Mutations in a minibinder against the molybdopterin synthase catalytic subunit

The binder covered a surface of the eumetazoan molybdopterin synthase catalytic subunit where a helix rich in charged residues lies beside strands bearing tryptophan and tyrosine side chains. The 73-residue minibinder laid two helices across this site. All structures and effects on binding described here came from computation, and none from experiment.

Target sequence: MDCIKITTDKIEVAESLSSLSNPSCGATACFIGTTRDSFEGKKVKQLSYEAFGKMALKELRKISDAMKSEWPIANVALIHRIGTVPVCETSVLVAASSAHRKDALEAVSFGIDAIKAKVPIWKKEEYEDGTYQWKENCECKNSVKHLTNEPE

Starting binder sequence: SGRMEAFKRDILDFAREFTKGVQKAHPGLRLEASVSDGGKVSIKASLADPEILRQLITTFFANVEKVREWHAQ

In the binder's first helix, D10 and D13 formed salt bridges with target K54, while F14, F18 and V22 covered target F52, W122 and W134. The second helix ran from target Y132, past W122 and P120, to the target helix containing M55. Each step was made from, and compared with, the best design so far, called the reference, which at first was the starting design.

The first step, F14L, replaced a phenylalanine in the binder's first helix that rested against target F52 and W122. Computed binding was essentially unchanged, and the mutation was not kept. Leucine touched both rings, and binder D10 gained contact with target F52. A sufficiently large aliphatic side chain could apparently stand in for the aromatic one.

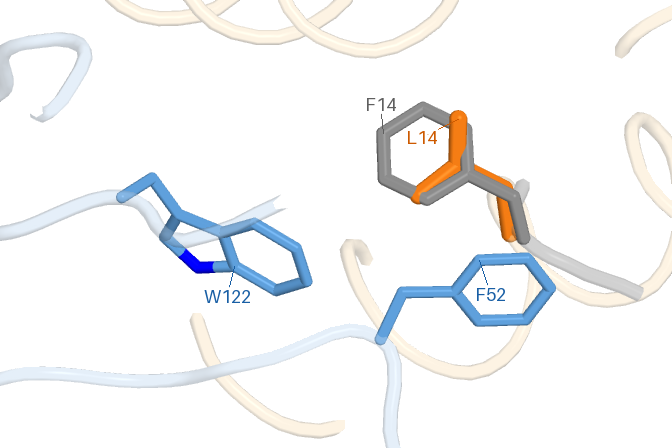
F14L beside target F52 and W122, with the old side chain in gray, the new one in orange and target residues in blue. Here and below, any dashes link polar atoms that lie close in one sampled model; the text goes by what most predictions agree on, which may be fewer bonds.

In the second helix, N63W replaced an asparagine that touched target P120 and hydrogen-bonded to the backbone of target I121. The variant was predicted to bind far more weakly. It could not be placed reliably on the target, but an indole was probably too bulky for a position so close to the target's main chain.

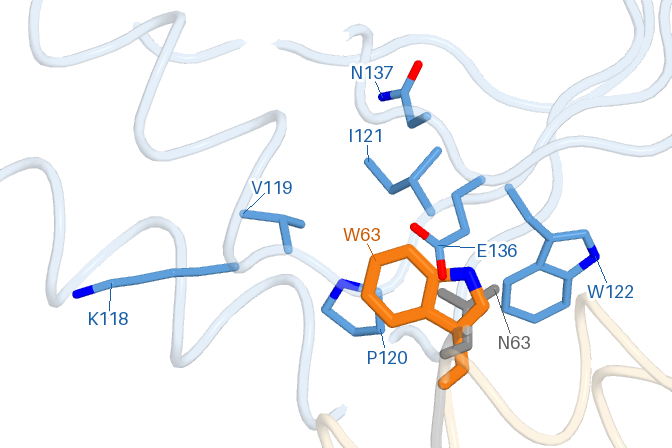
N63W with target P120, I121, W122 and their neighbours.

E17N altered a first-helix glutamate that lay against target F52 and hydrogen-bonded to the backbone of target G53. Computed binding went down sharply, and the variant's position on the target was uncertain. Asparagine is shorter and uncharged, and may have been unable to lie along the ring while reaching the backbone.

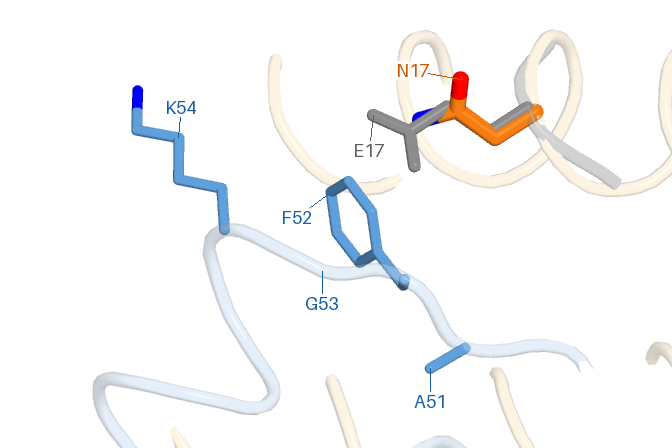
E17N near target A51, F52, G53 and K54.

Near the binder's C-terminus, W70M exchanged a tryptophan that spread over M55, K58, E59 and K62 of the target helix. Predicted binding weakened. Methionine kept these contacts except the one with K62, and binder D10 gained contact with target M55. A narrow, flexible chain likely covered this helical face less well than the broad indole.

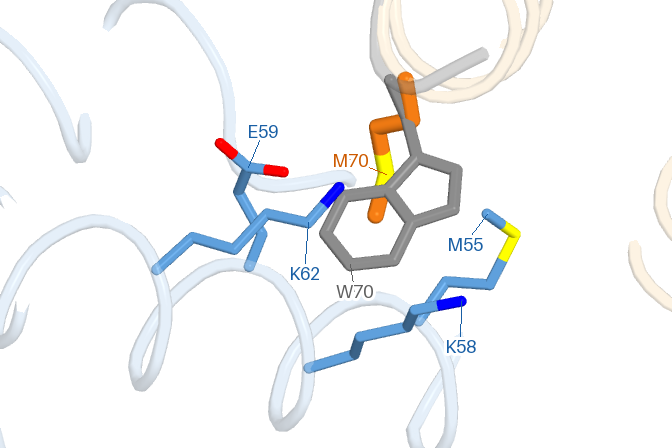
W70M against target M55, K58, E59 and K62.

At the other end of the second helix, I52Q placed an amide where isoleucine had touched target Y132. This design was predicted to bind more weakly. Glutamine still touched Y132 and added hydrogen bonds to its backbone and to target W134. Those bonds may not have repaid the loss of nonpolar surface and the cost of taking an amide out of water.

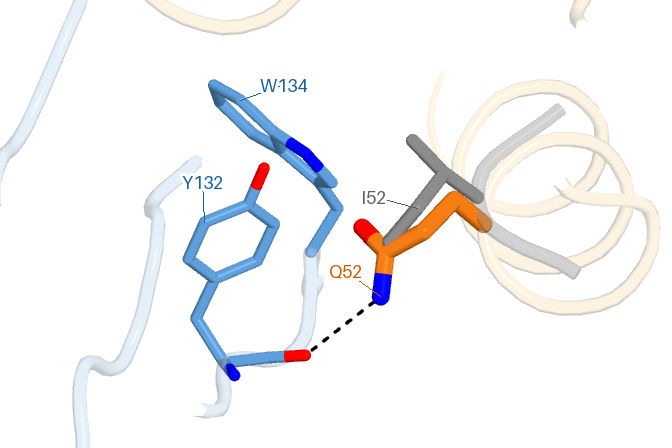
I52Q beside target Y132 and W134.

K66Y replaced a second-helix lysine that ran along target A117, K118 and V119 and hydrogen-bonded to the backbones of target K116 and V119. A large drop in computed binding followed, with no dependable bound structure. Lysine can present a positive charge to backbone carbonyls from the tip of a flexible chain, which a rigid ring probably could not imitate.

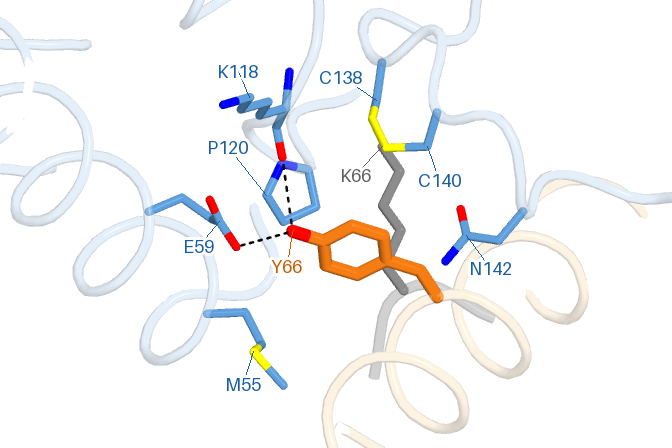
K66Y among target residues including M55, E59, K118 and P120.

Q55E put a negative charge on a second-helix residue that touched target Q133 and hydrogen-bonded to the backbone of target W134. Computed binding went down. Glutamate made the same contacts, so they did not explain the result, although partly burying a carboxylate may have carried a cost.

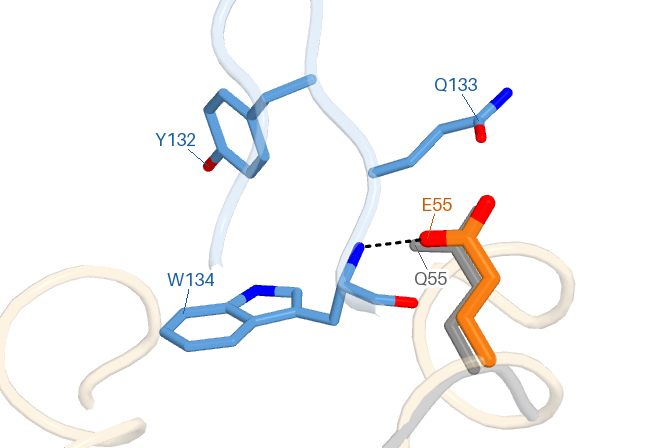
Q55E alongside target Y132, Q133 and W134.

G21L added a side chain to the first helix where glycine only grazed target E50. The variant was predicted to bind much more weakly, and no reliable arrangement of the complex emerged. Glycine may have allowed the helix to approach the target more closely than leucine could.

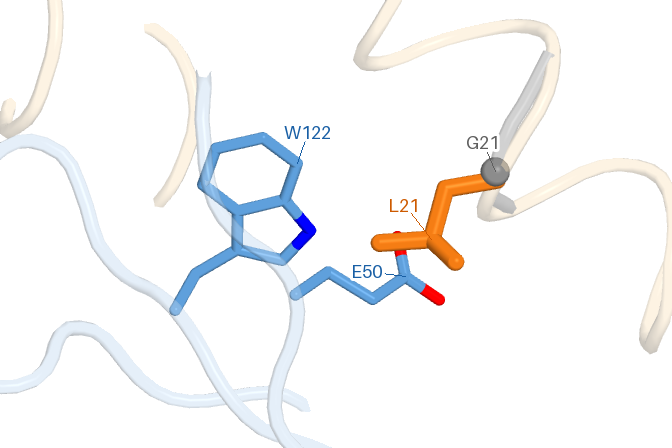
G21L overlaid on the reference pose, with target E50 and W122.

In the binder loop after the first helix, H26D replaced a histidine that leaned on target Y132 and W134 and hydrogen-bonded to both. Computed binding went up greatly, and this variant became the reference. Aspartate only brushed Y132 in this model. Binder W70 gained a hydrogen bond to target E59 but lost contact with target K62, binder E17 left target F52, and binder N63 lost its bond to the target I121 backbone. These contacts did not account for the gain, though a smaller loop residue may have let the binder settle more favorably.

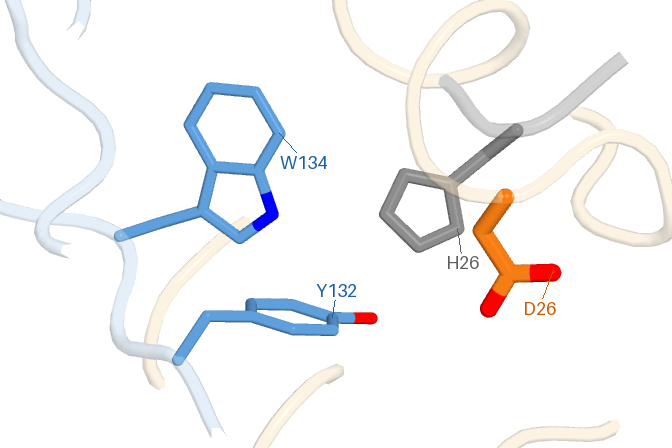
H26D next to target Y132 and W134.

With D26 in place, W70R substituted arginine for the tryptophan that now touched target M55, K58 and E59 and hydrogen-bonded to E59. Predicted binding fell steeply, and the binder had no well-defined placement. Arginine might have paired with E59, but it also brought positive charge toward target K58 and K62. Together with W70M, this suggested that the site preferred a broad aromatic surface.

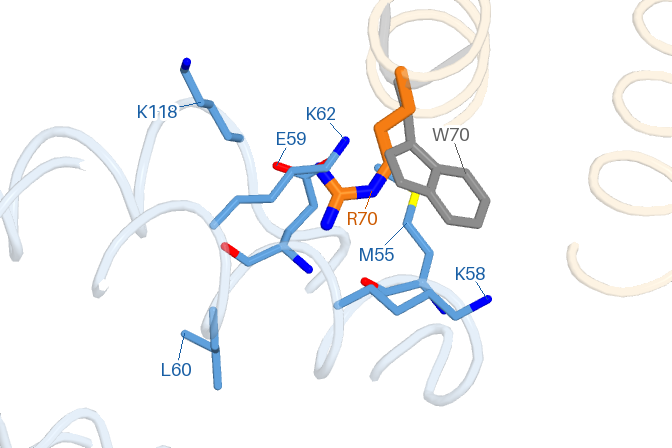
W70R overlaid on the reference pose, with target residues including M55, K58, E59 and K62.

T59I, midway along the second helix, changed a threonine that touched only target W122 in the reference. The variant was predicted to bind more tightly and became the reference, now carrying H26D and T59I. Isoleucine contacted target W122, W134, K135 and E136, and binder E17 regained contact with target F52. Trading the hydroxyl for an ethyl group preserved the branched shape and probably filled the nonpolar space by the tryptophans more completely.

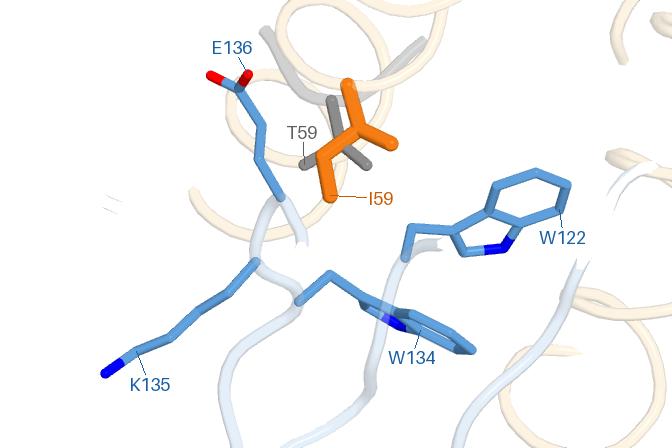
T59I with target W122, W134, K135 and E136.

K66V shortened the binder lysine, which in this reference touched target K118 and hydrogen-bonded to the backbone of target V119. Computed binding declined. Valine touched target E59, K118 and P120 but made no such bond, while binder V67 lost target M55 and binder W70 gained target K62. As with tyrosine, the likely cost was the loss of a long, flexible donor that reached the target backbone.

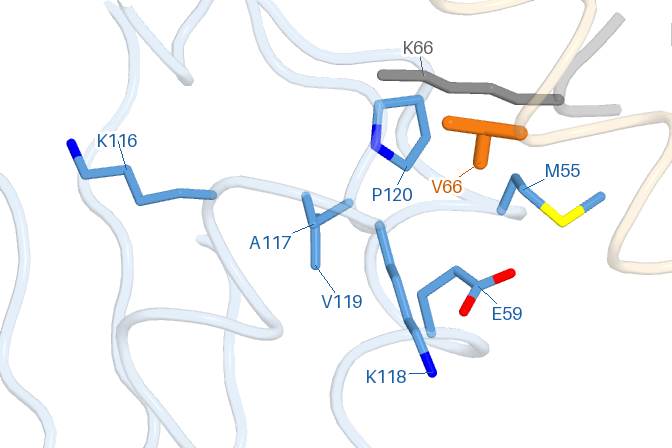
K66V with target M55, E59 and the stretch from K116 to P120.

I52Y introduced a ring in place of the binder isoleucine that rested on target Y132. Predicted binding stayed about level, and the reference was retained. Tyrosine lay against target Y132 and W134 and hydrogen-bonded to both. However, binder D26 lost the contact and hydrogen bond that it made with Y132 in the current reference, and binder A25 shifted from target K124 to Y132. The new interactions seemed to displace existing ones, leaving little net benefit.

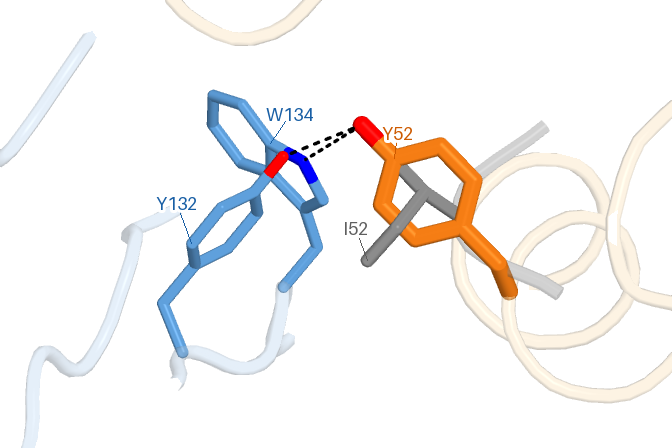
I52Y near target Y132 and W134.

V67M lengthened a second-helix valine that sat against target F52 and M55. Computed binding went down. Methionine touched the same residues, and binder W70 gained contact with target K62, so the contacts offered no clear cause. Compact valine may already have filled the space, with less flexibility to lose on binding.

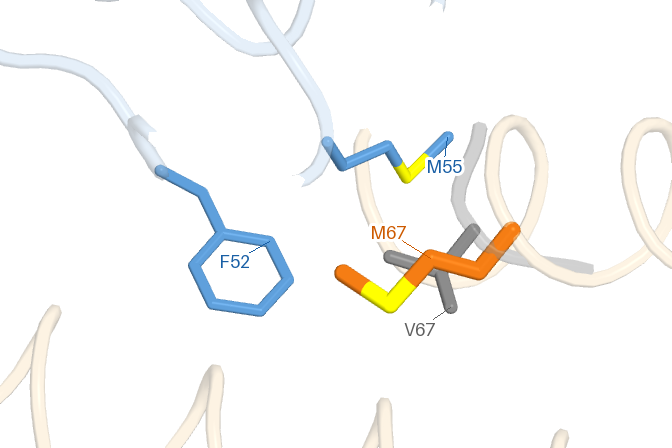
V67M against target F52 and M55.

E17R reversed the charge of the first-helix glutamate lying on target F52. The resulting design was predicted to bind more weakly. Arginine made no persistent contact with the target, and binder R9 came close to the likewise positive target K54. Since asparagine had also lowered computed binding, both the length of glutamate and its negative charge near K54 plausibly mattered.

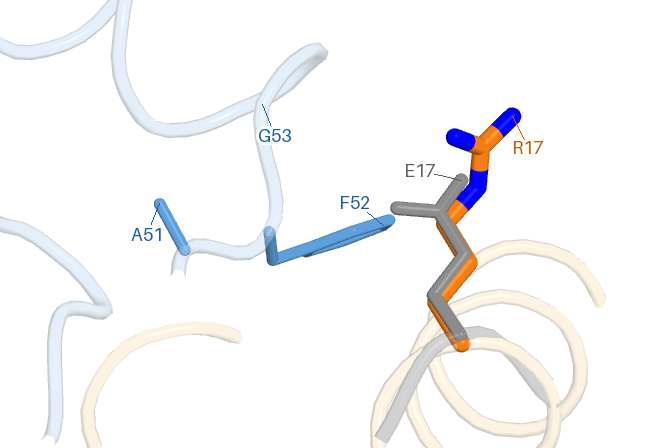
E17R beside target A51, F52 and G53.

I52R put a long, positive side chain where the binder isoleucine met target Y132. There was no appreciable change in computed binding, and isoleucine was kept. Arginine touched target Y132 and W134 and hydrogen-bonded to the side chain and backbone of Y132, which binder A25 also engaged. Meanwhile binder Q55 lost its contact with target Q133 and its bond to the W134 backbone, and binder R9 approached target K54. Gains and losses apparently cancelled. Arginine and tyrosine both lay against W134, which may explain why they were tolerated when glutamine was not.

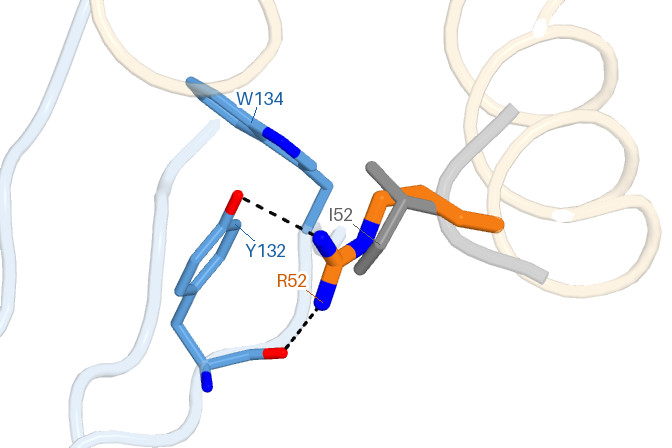
I52R with target Y132 and W134.

L56Q replaced a second-helix leucine in contact with target W134 by a polar residue of similar size. Predicted binding weakened. Glutamine still touched W134, but an amide was probably a poorer partner for the indole than the hydrocarbon of leucine.

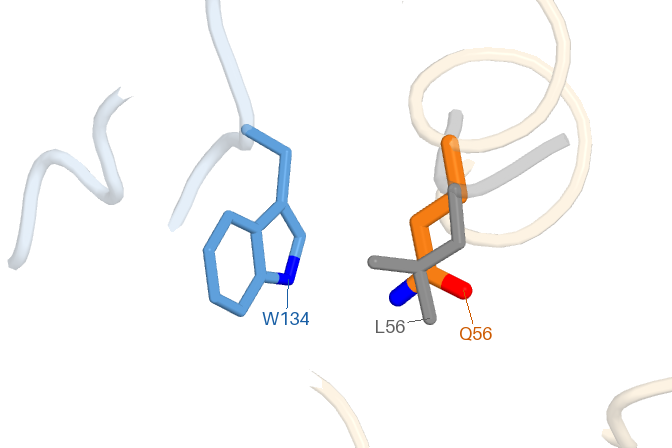
L56Q next to target W134.

I59W enlarged the binder isoleucine that sat among target W122, W134, K135 and E136. Computed binding dropped by a wide margin, and the complex could not be modelled with confidence. The space that accommodated the change from threonine to isoleucine was most likely too small for tryptophan.

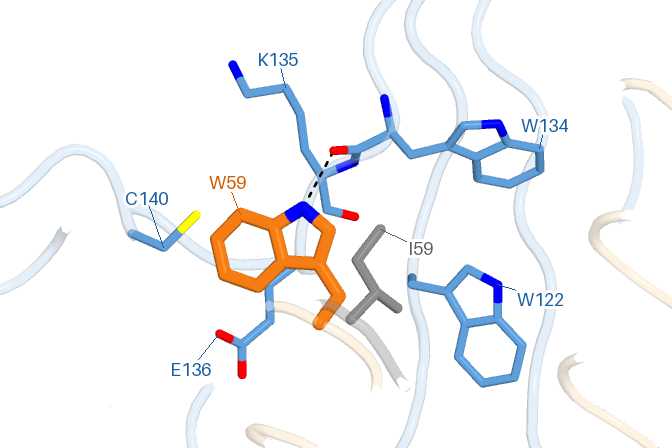
I59W among target W122, W134, K135, E136 and C140.

F14V put a short, branched side chain in place of the binder phenylalanine that bridged target F52 and W122. This variant was predicted to bind far more weakly. Valine reached F52 but not W122. Binder D13 lost its salt bridge with target K54 and binder V67 lost contact with F52, although binder K66 and W70 gained contacts with target P120 and K62, respectively. Because leucine had touched both rings and was tolerated, reach seemed to matter more here than aromaticity.

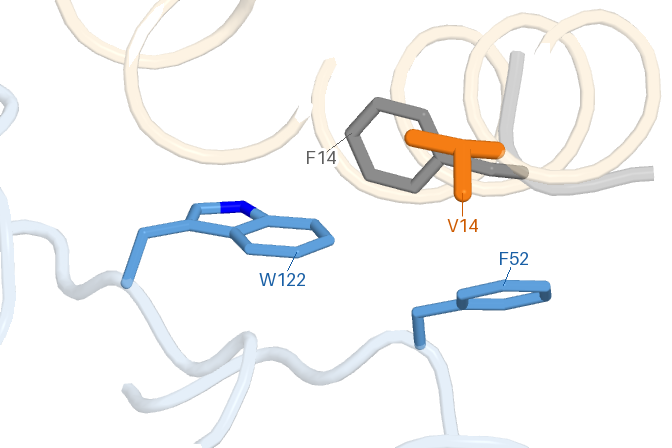
F14V with target F52 and W122.

The best design overall carried H26D and T59I. It was predicted to bind far more tightly than the starting design, and its interface was modelled with confidence. In that model, binder D26 hydrogen-bonded to target Y132 and W134, binder A25 touched target K124, and binder Q73 hydrogen-bonded to target K62.

Final binder sequence: SGRMEAFKRDILDFAREFTKGVQKADPGLRLEASVSDGGKVSIKASLADPEILRQLITIFFANVEKVREWHAQ

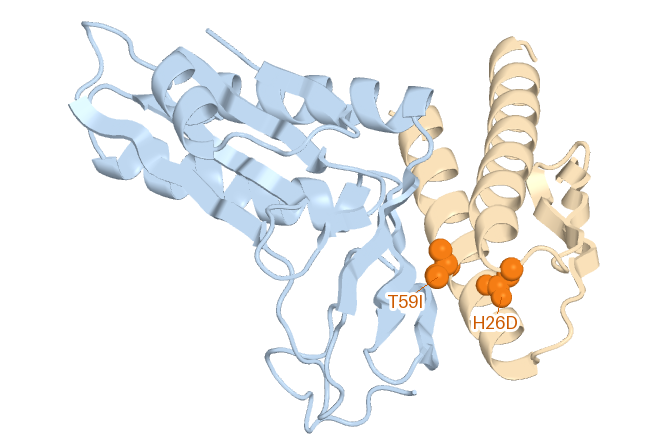
The final complex, with the target in pale blue, the binder in pale orange and the side chains from H26D and T59I as orange spheres.

Taken together, the predictions favored a binder that covered target F52, W122 and W134 with nonpolar side chains of closely matched size. On the binder, this meant phenylalanine or leucine at 14, leucine at 56, isoleucine at 59 and valine at 67, along with tryptophan at 70 against the target helix. Around this core, they favored aspartate at binder position 26, glutamate at 17, neutral glutamine at 55, and asparagine at 63 and lysine at 66 close to the target backbone. The salt bridges from binder D10 and D13 to target K54 persisted but were not tested directly. Binder position 52 accepted isoleucine, tyrosine or arginine.

The predictions disfavored bulky residues at binder positions 21 and 63, large rings at 59 and 66, a short side chain at 14, a longer one at 67, and loss of the indole at 70. They also disfavored glutamine at 52 or 56, a negative charge at 55, and removal of the one at 17. On this surface, added hydrogen bonds alone did not raise computed binding, which appeared to depend more on side chains that fitted the available space and left neighbouring interactions room to form.